Researcher: What surface does the binder cover? The target is a Streptomyces Scr1 family antitoxin-like transcriptional regulator, and the binder has 68 residues.

Target: MYEDLISLEAEADTVSSWQLGVIPGLLQTGEYAREIIRATAMSEAVEARVDALVEVRLARQVVLTREEPLALWAIISEQALRSTSEVEGMMYEQLGRLLAMGKRPNVNVQVLPADAMLHVGQMGSFSVLGFGPHVDLDVVHAEGLTSALYVEEPDKVAAHREAWQRLTSAALPVGSSADLITEIRKNT

Starting binder: RSRREEVEKYLEFLRKFLEVREEIEDGDDPEDVEAAIEKLEEMGKEDFPDYAEVVDDLIDSLKRRRRQ

This is the structural model for those sequences.
Amino acid sequence: MYEDLISLEAEADTVSSWQLGVIPGLLQTGEYAREIIRATAMSEAVEARVDALVEVRLARQVVLTREEPLALWAIISEQALRSTSEVEGMMYEQLGRLLAMGKRPNVNVQVLPADAMLHVGQMGSFSVLGFGPHVDLDVVHAEGLTSALYVEEPDKVAAHREAWQRLTSAALPVGSSADLITEIRKNT
Amino acid sequence: RSRREEVEKYLEFLRKFLEVREEIEDGDDPEDVEAAIEKLEEMGKEDFPDYAEVVDDLIDSLKRRRRQ
């Protein structure tokens, strides 16, 4: 399961990631990853492995900084950016990570603002992984509470690509998104 | 081809990192954690210099375990 995502990310050219409630794993700090994994753990087995899961999540991020880097386009709900934790400074550092990573030529970050009209992304988070110029090789990944889904059926993948297009249009432009992240960060 | 080489390098990085982690059994012995940090620093500099940002993040995570 987790090995499937690691292999797919390693080979993918592009990832288009829509995140309703959390910051994309490829853009997370260690502290943020820890708190999200602890908050969403549904078993004692996961709770016992938080450190290991954080470290694997951090190690995955090499795909963004290697010589032929993955192209990441993330759309993040404003709600996810305003999350809180008892860990001092966690969101401040996490939002700083988003701003820094968004400056890389292979990383684009957009924010879907809190006052957006109803949109297709309200049905849940998903990512589209692209493999070369042919969209028929695309794979959709969606993380559920207890399991991950991988969708390869062409009609379903095409529906997710359409949803992605609608989300990019509803989100703030990259520049305005960076401004909003900066503003949220000042009050964190 | 270049992609395949990058995938193989990434998987080797993960394998080597997991080996370093296995030296920190249960119970975070400070000497074991410090040794793992030293090995990760050497691995990052010698074998994976282009992974430096991620290696630094992993080192930071290990340092948290050293403190409890």
């Amino acid at each position: 399961m987790y090995e499937d995502l690691i292999s797919l990310e390693a080979e993918a050219d592009t990832v288009s990631s829509w995140q309703l409630g959390v910051i994309p794993g490829l853009l997370q700090t260690g502290e943020y990853a820890r708190e999200i994994i602890r908050a969403t753990a549904m078993s004692e087995a996961v709770e016992a492995r938080v450190d290991a899961l954080v470290e694997v999540r951090l190690a995955r991020q090499v795909v963004l900084t290697r010589e032929e880097p993955l192209a990441l386009w993330a759309i993040i709900s404003e709600q996810a950016l305003r999350s809180t934790s008892e860990v001092e400074g966690m969101m401040y550092e996490q939002l700083g990570r988003l701003l820094a990573m968004g400056k890389r030529p292979n990383v684009n970050v957009q924010v879907l603002p809190a006052d957006a009209m109803l949109h297709v992304g309200q049905m849940g988070s998903f990512s589209v992984l692209g493999f070369g110029p042919h969209v028929d090789l695309d794979v959709v990944h969606a993380e559920g509470l207890t399991s991950a889904l991988y969708v390869e059926e062409p009609d379903k993948v095409a529906a997710h690509r359409e949803a992605w297009q609608r989300l990019t249009s509803a989100a703030l432009p990259v520049g305005s998104s960076a401004d909003l992240i900066t503003e949220i960060r000042k009050n964190t | 081809r270049s992609r395949r080489e990058e995938v193989e390098k990434y998987l080797e990085f993960l394998r080597k990192f997991l080996e370093v982690r296995e030296e920190i059994e249960d119970g975070d012995d400070p000497e074991d954690v410090e040794a793992a940090i030293e090995k990760l620093e050497e691995m990052g500099k010698e074998d994976f210099p282009d992974y430096a940002e991620v290696v630094d993040d992993l080192i930071d995570s290990l340092k948290r375990r050293r403190r409890q």

Modeller: A mostly helical patch, where the target's I6, A10, L58, A59 and V62 lie among charged residues such as E11, D13, E55 and R66. The binder's first and third helices face it. All structures and binding effects here are computed, not measured.

Researcher: What verdict would you give R3H/L58N in the first round?

Modeller: Strongly unfavourable; predicted binding falls, with no reliable placement on the target. The binder's R3 forms a salt bridge with target D13, and its L58 rests against target E55 and L58. Histidine is mostly uncharged and asparagine is polar, so either could be responsible.

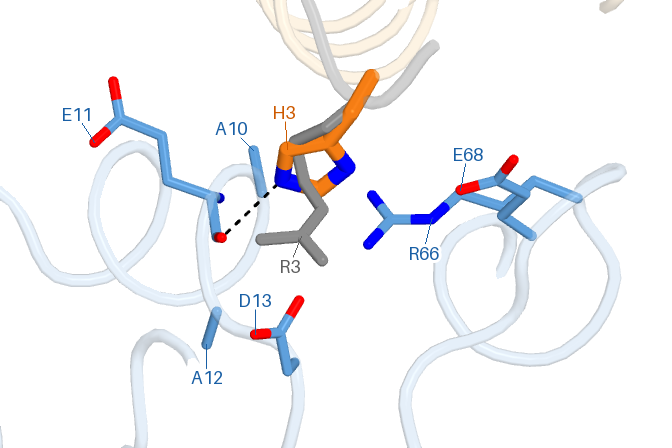
R3H near target E11 and D13, with old side chains gray, new ones orange and target residues blue. Only one of the repeated predictions is pictured each time, with dashes for its possible hydrogen bonds; a bond that most other predictions lack is treated as absent in the text.

Researcher: What is the expected outcome of E6R/S61Y?

Modeller: Likely much improved, and this becomes the parent. In the first helix, E6 pairs with target R66 but lies near acidic E67. Arginine instead bridges to target D13 and E68 and hydrogen-bonds to the backbone of A10, E11 and A12, despite having R66 nearby. In the third helix, serine's hydrogen bond to target E55 gives way to a tyrosine that spreads across G30, R34, V54, E55 and L58 and hydrogen-bonds to D51. Both substitutions plausibly contribute.

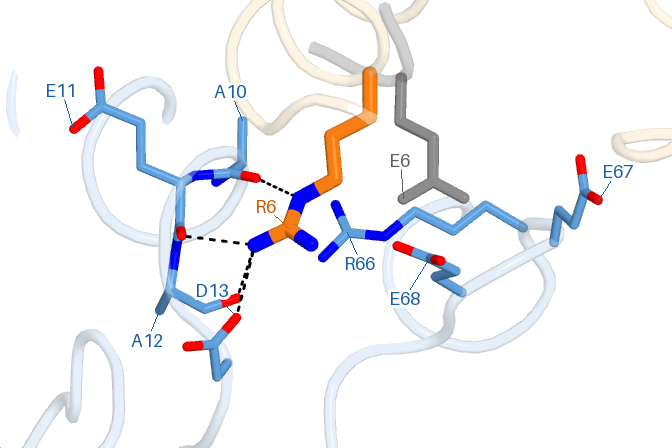
E6R beside target A10, D13, R66 and E68.

Researcher: Does D50E/D57E/Y61L make a better binder?

Modeller: No, a far worse one is predicted. E50 reaches the backbone of target E67 but nears its negative charge, while E57 keeps the bridge to target R97. Leucine at 61 touches only target E55, so losing the ring's broad contact is the likeliest cause.

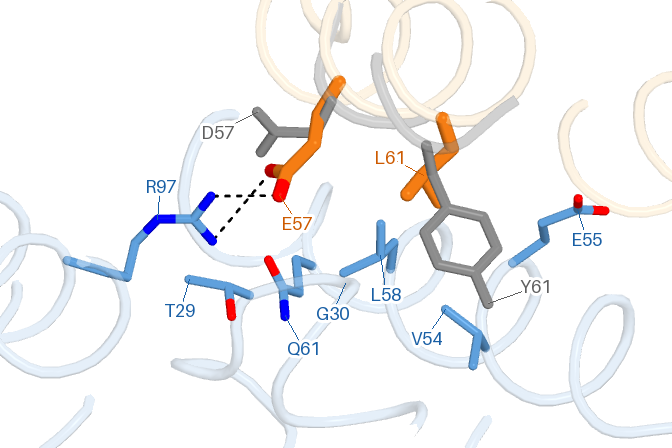
Y61L and D57E with target V54, E55, L58 and R97.

Researcher: How would you judge R3K/L11Y/L62I?

Modeller: Favourable; predicted binding rises, giving a new parent. K3 keeps the bridge to target D13, though it loses arginine's contacts with E11. Y11 reaches target I6 and S7, where leucine had no lasting contact, and I62 settles against E55. The added contact may explain the gain, but no substitution is isolated.

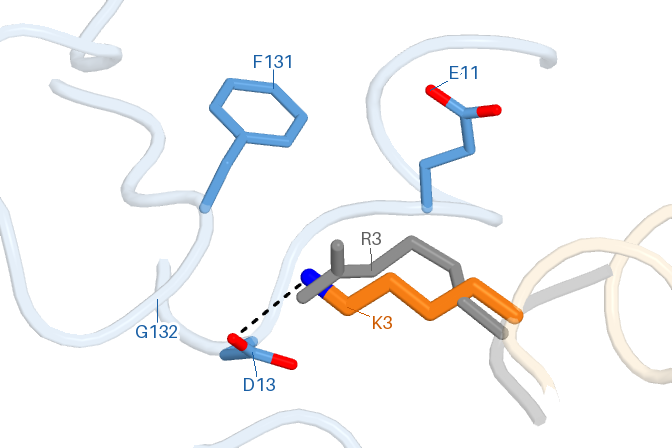
R3K near target E11 and D13.

Researcher: What should we expect from L18F/L58Y?

Modeller: Likely severely impaired, with no dependable complex. The parent's L18 only grazes target V56, whereas its L58 fits against target E55, L58 and A59. An aromatic ring may be too bulky at either position.

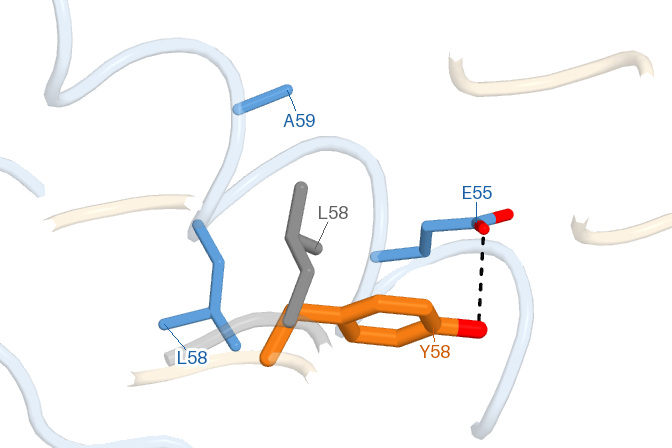
L58Y against target E55, L58 and A59.

Researcher: Is R4K/F17Y/D56E an improvement?

Modeller: No, it is predicted to be about the same, so the parent stays. Binder positions 4 and 56 make no lasting target contact. Y17 keeps phenylalanine's contact with target E55 and adds a hydrogen bond, but small contacts elsewhere come and go.

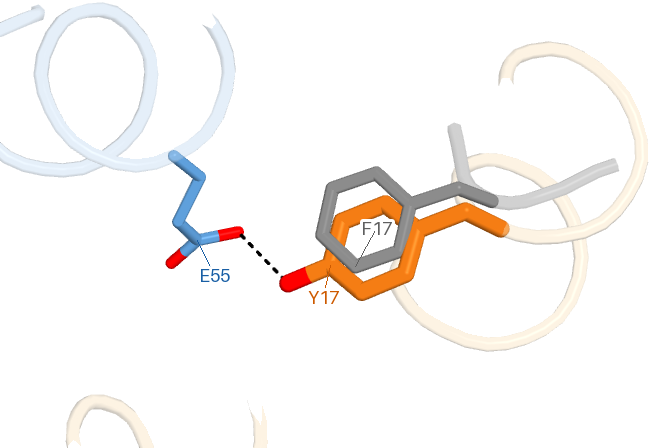
F17Y beside target E55.

Researcher: And your verdict on Y10F/F17Y?

Modeller: Favourable; modelled binding goes up, and both carry forward. Y17 again hydrogen-bonds to target E55. F10 keeps target I6 and R60, trading A10 and V62 for A59. Since the previous round included F17Y without a gain, dropping the hydroxyl at this largely nonpolar site may be what helps, though the accompanying substitutions differ.

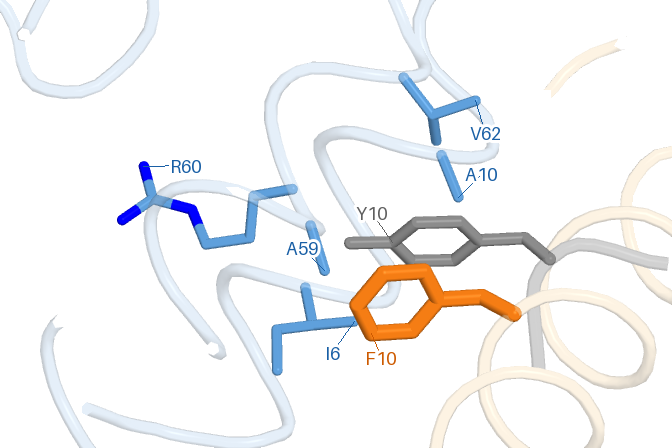
Y10F among target I6, A10, A59, R60 and V62.

Researcher: How is R6A/L14P expected to compare with the parent?

Modeller: Likely far weaker. Alanine cannot keep the binder's bridge to target E68 or its hydrogen bond to the A10 backbone. L14 only brushes the target, but proline there probably distorts the first helix, and binder Y11 loses target I6.

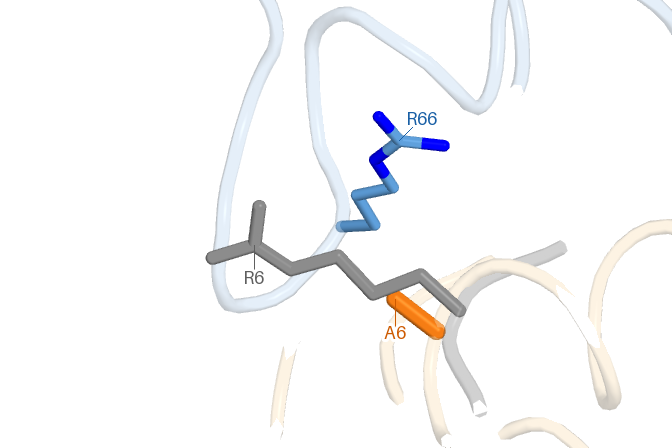
R6A near target R66, with the old binder laid onto the new pose.

Researcher: Does F10R/R21V make it better?

Modeller: No, much worse in the prediction, which finds no trustworthy arrangement. Arginine replaces the ring lying against target I6, A59 and R60, potentially setting like charges together. Valine also cannot make binder R21's salt bridge to target E55.

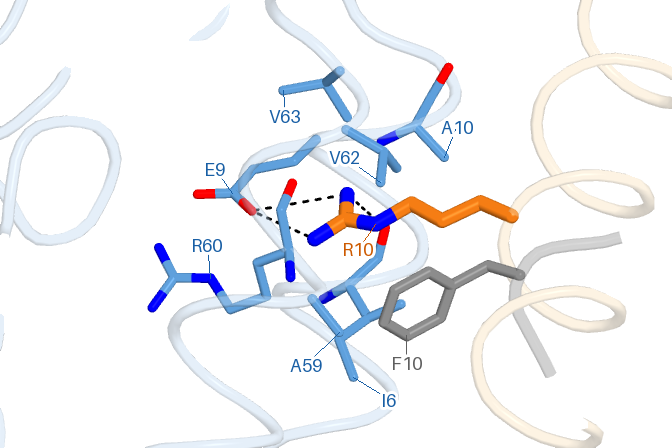
F10R among target I6, A10, A59 and R60.

Researcher: What is your verdict on R6E/Y61M?

Modeller: Unfavourable; predicted binding goes down. E6 merely skims target R66, losing the links to A10 and E68. M61 still touches target D51, V54 and E55, but gives up G30, R34, L58 and the hydrogen bond to D51. Both losses probably matter.

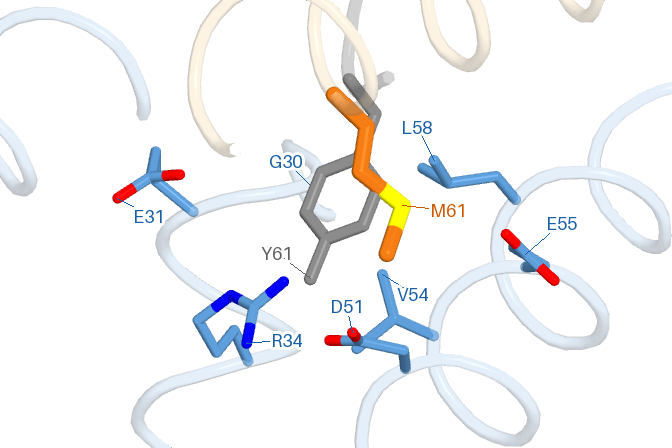
Y61M with target G30, R34, D51, V54, E55 and L58.

Researcher: What outcome do you expect for R1Y/L58Y?

Modeller: Likely badly impaired, without a credible binding position. Binder R1 hardly reaches target E68, so suspicion falls on position 58. Both variants with tyrosine there lose their placement, suggesting too little room against target E55 and L58.

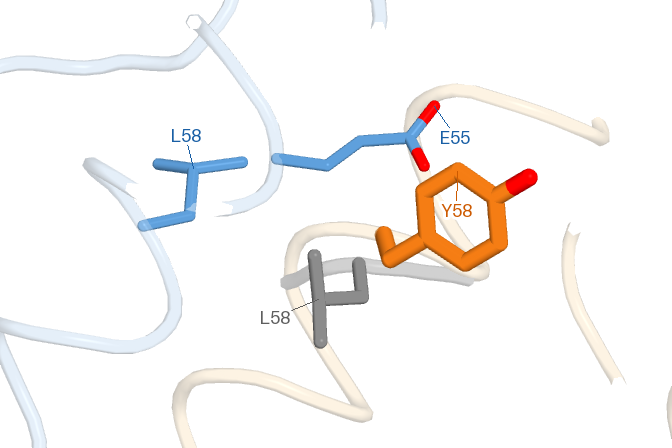
L58Y near target E55 and L58, with the variant laid onto the earlier design's pose.

Researcher: Does R1I/R6D bind better?

Modeller: No, it is predicted to bind worse. Position 1 stays at the fringe, near target E68. D6 gains a salt bridge to target R66 but loses E68 and the A10 backbone. That suggests arginine's partners are worth more than pairing with R66.

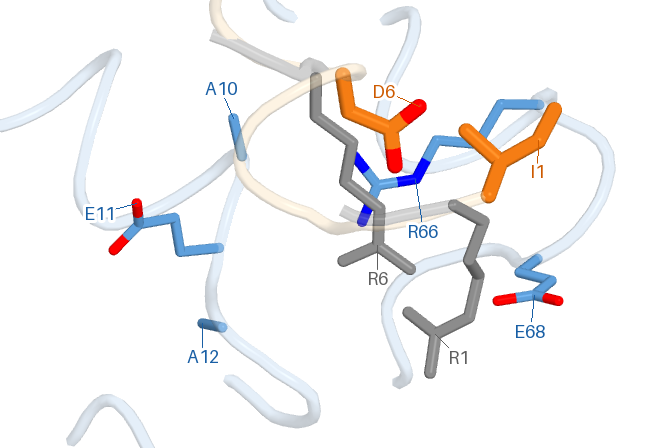
R6D and R1I near target A10, R66 and E68.

Researcher: How do you rate Y17R/Y51R/Y61L?

Modeller: Very unfavourable; predicted binding drops and the placement becomes unreliable. The parent's Y17 hydrogen-bonds to target E55, its Y51 leans on V62, and its Y61 covers the patch around D51 and V54. All these rings go together, so the blame cannot be divided.

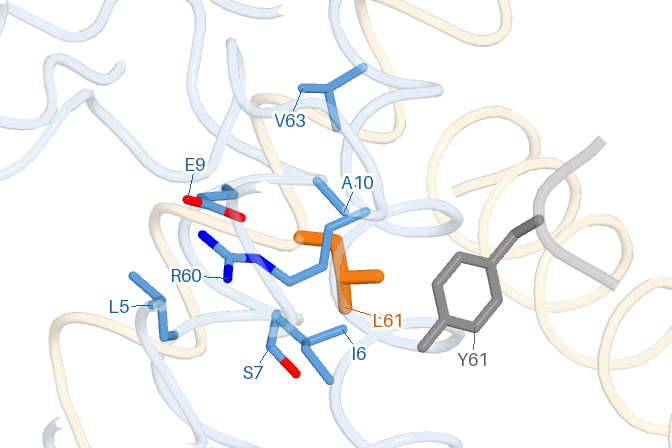
Y61L laid onto the earlier design's pose, with target residues including I6, A10 and R60 drawn.

Researcher: What is the outlook for F10V/F13Y?

Modeller: Likely much impaired. V10 touches only target A10, giving up I6, A59 and R60. Y13 gains contact with target V62 and a hydrogen bond to the A59 backbone, which apparently cannot make up for the smaller side chain at 10.

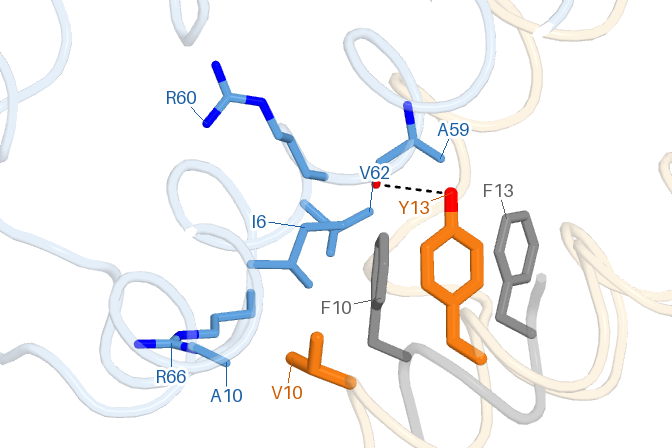
F10V and F13Y with target I6, A10, A59, R60 and V62.

Researcher: Does G27A/D56E make a better binder?

Modeller: Yes, by the prediction, and it becomes the parent. Neither A27, in a binder loop, nor E56, in its third helix, makes lasting target contact. Binder Y61 gains a hydrogen bond to target R34, but that also appears in the neutral R4K/F17Y/D56E round. The contacts leave this gain unexplained.

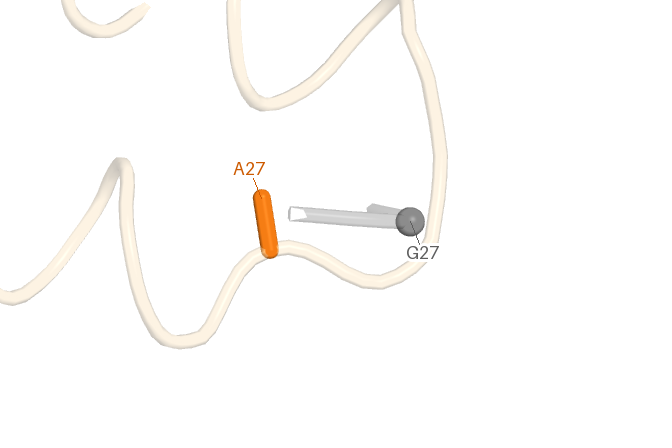
G27A with the old binder laid onto the new pose and no target residue close enough to draw.

Researcher: Which design is best overall?

Modeller: That one, carrying R3K/E6R/Y10F/L11Y/F17Y/G27A/D56E/S61Y/L62I. Its modelled interface is confident, and it is predicted to bind far better than the start.

Final binder: RSKRERVEKFYEFLRKYLEVREEIEDADDPEDVEAAIEKLEEMGKEDFPDYAEVVEDLIDYIKRRRRQ

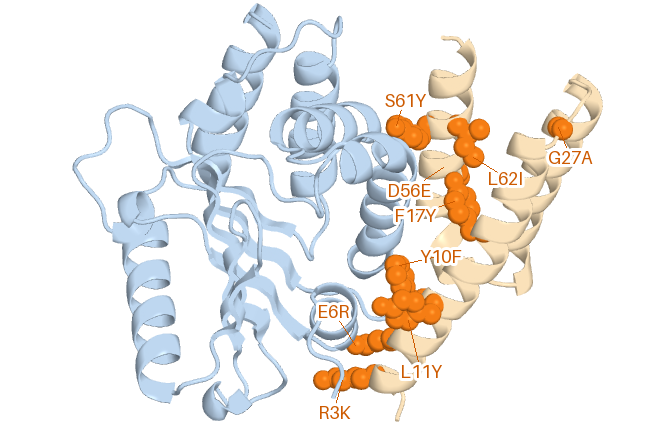
The final complex, with the target pale blue, the binder pale orange and side chains that differ from the start as orange spheres.

Researcher: So what does this target want from a binder?

Modeller: The predictions favour a nonpolar centre with matched charges around it, although every round combines substitutions, so individual roles are inferred. On the binder, that means phenylalanine at 10 against target I6, A59 and R60, leucine at 58 against target E55 and L58, and tyrosine at 61, whose ring covers a broad patch while its hydroxyl can reach D51 and R34.

At the edges, they favour arginine at binder position 6 for target E68 and the A10 backbone, and a positive residue at 3 for D13. Binder Y11 and Y51 add contact with target I6 and V62, while Y17 and R21 engage E55.

They argue against acidic or tiny side chains at binder position 6, small or charged ones at 10, asparagine or tyrosine at 58, leucine or methionine at 61, and proline within the first helix.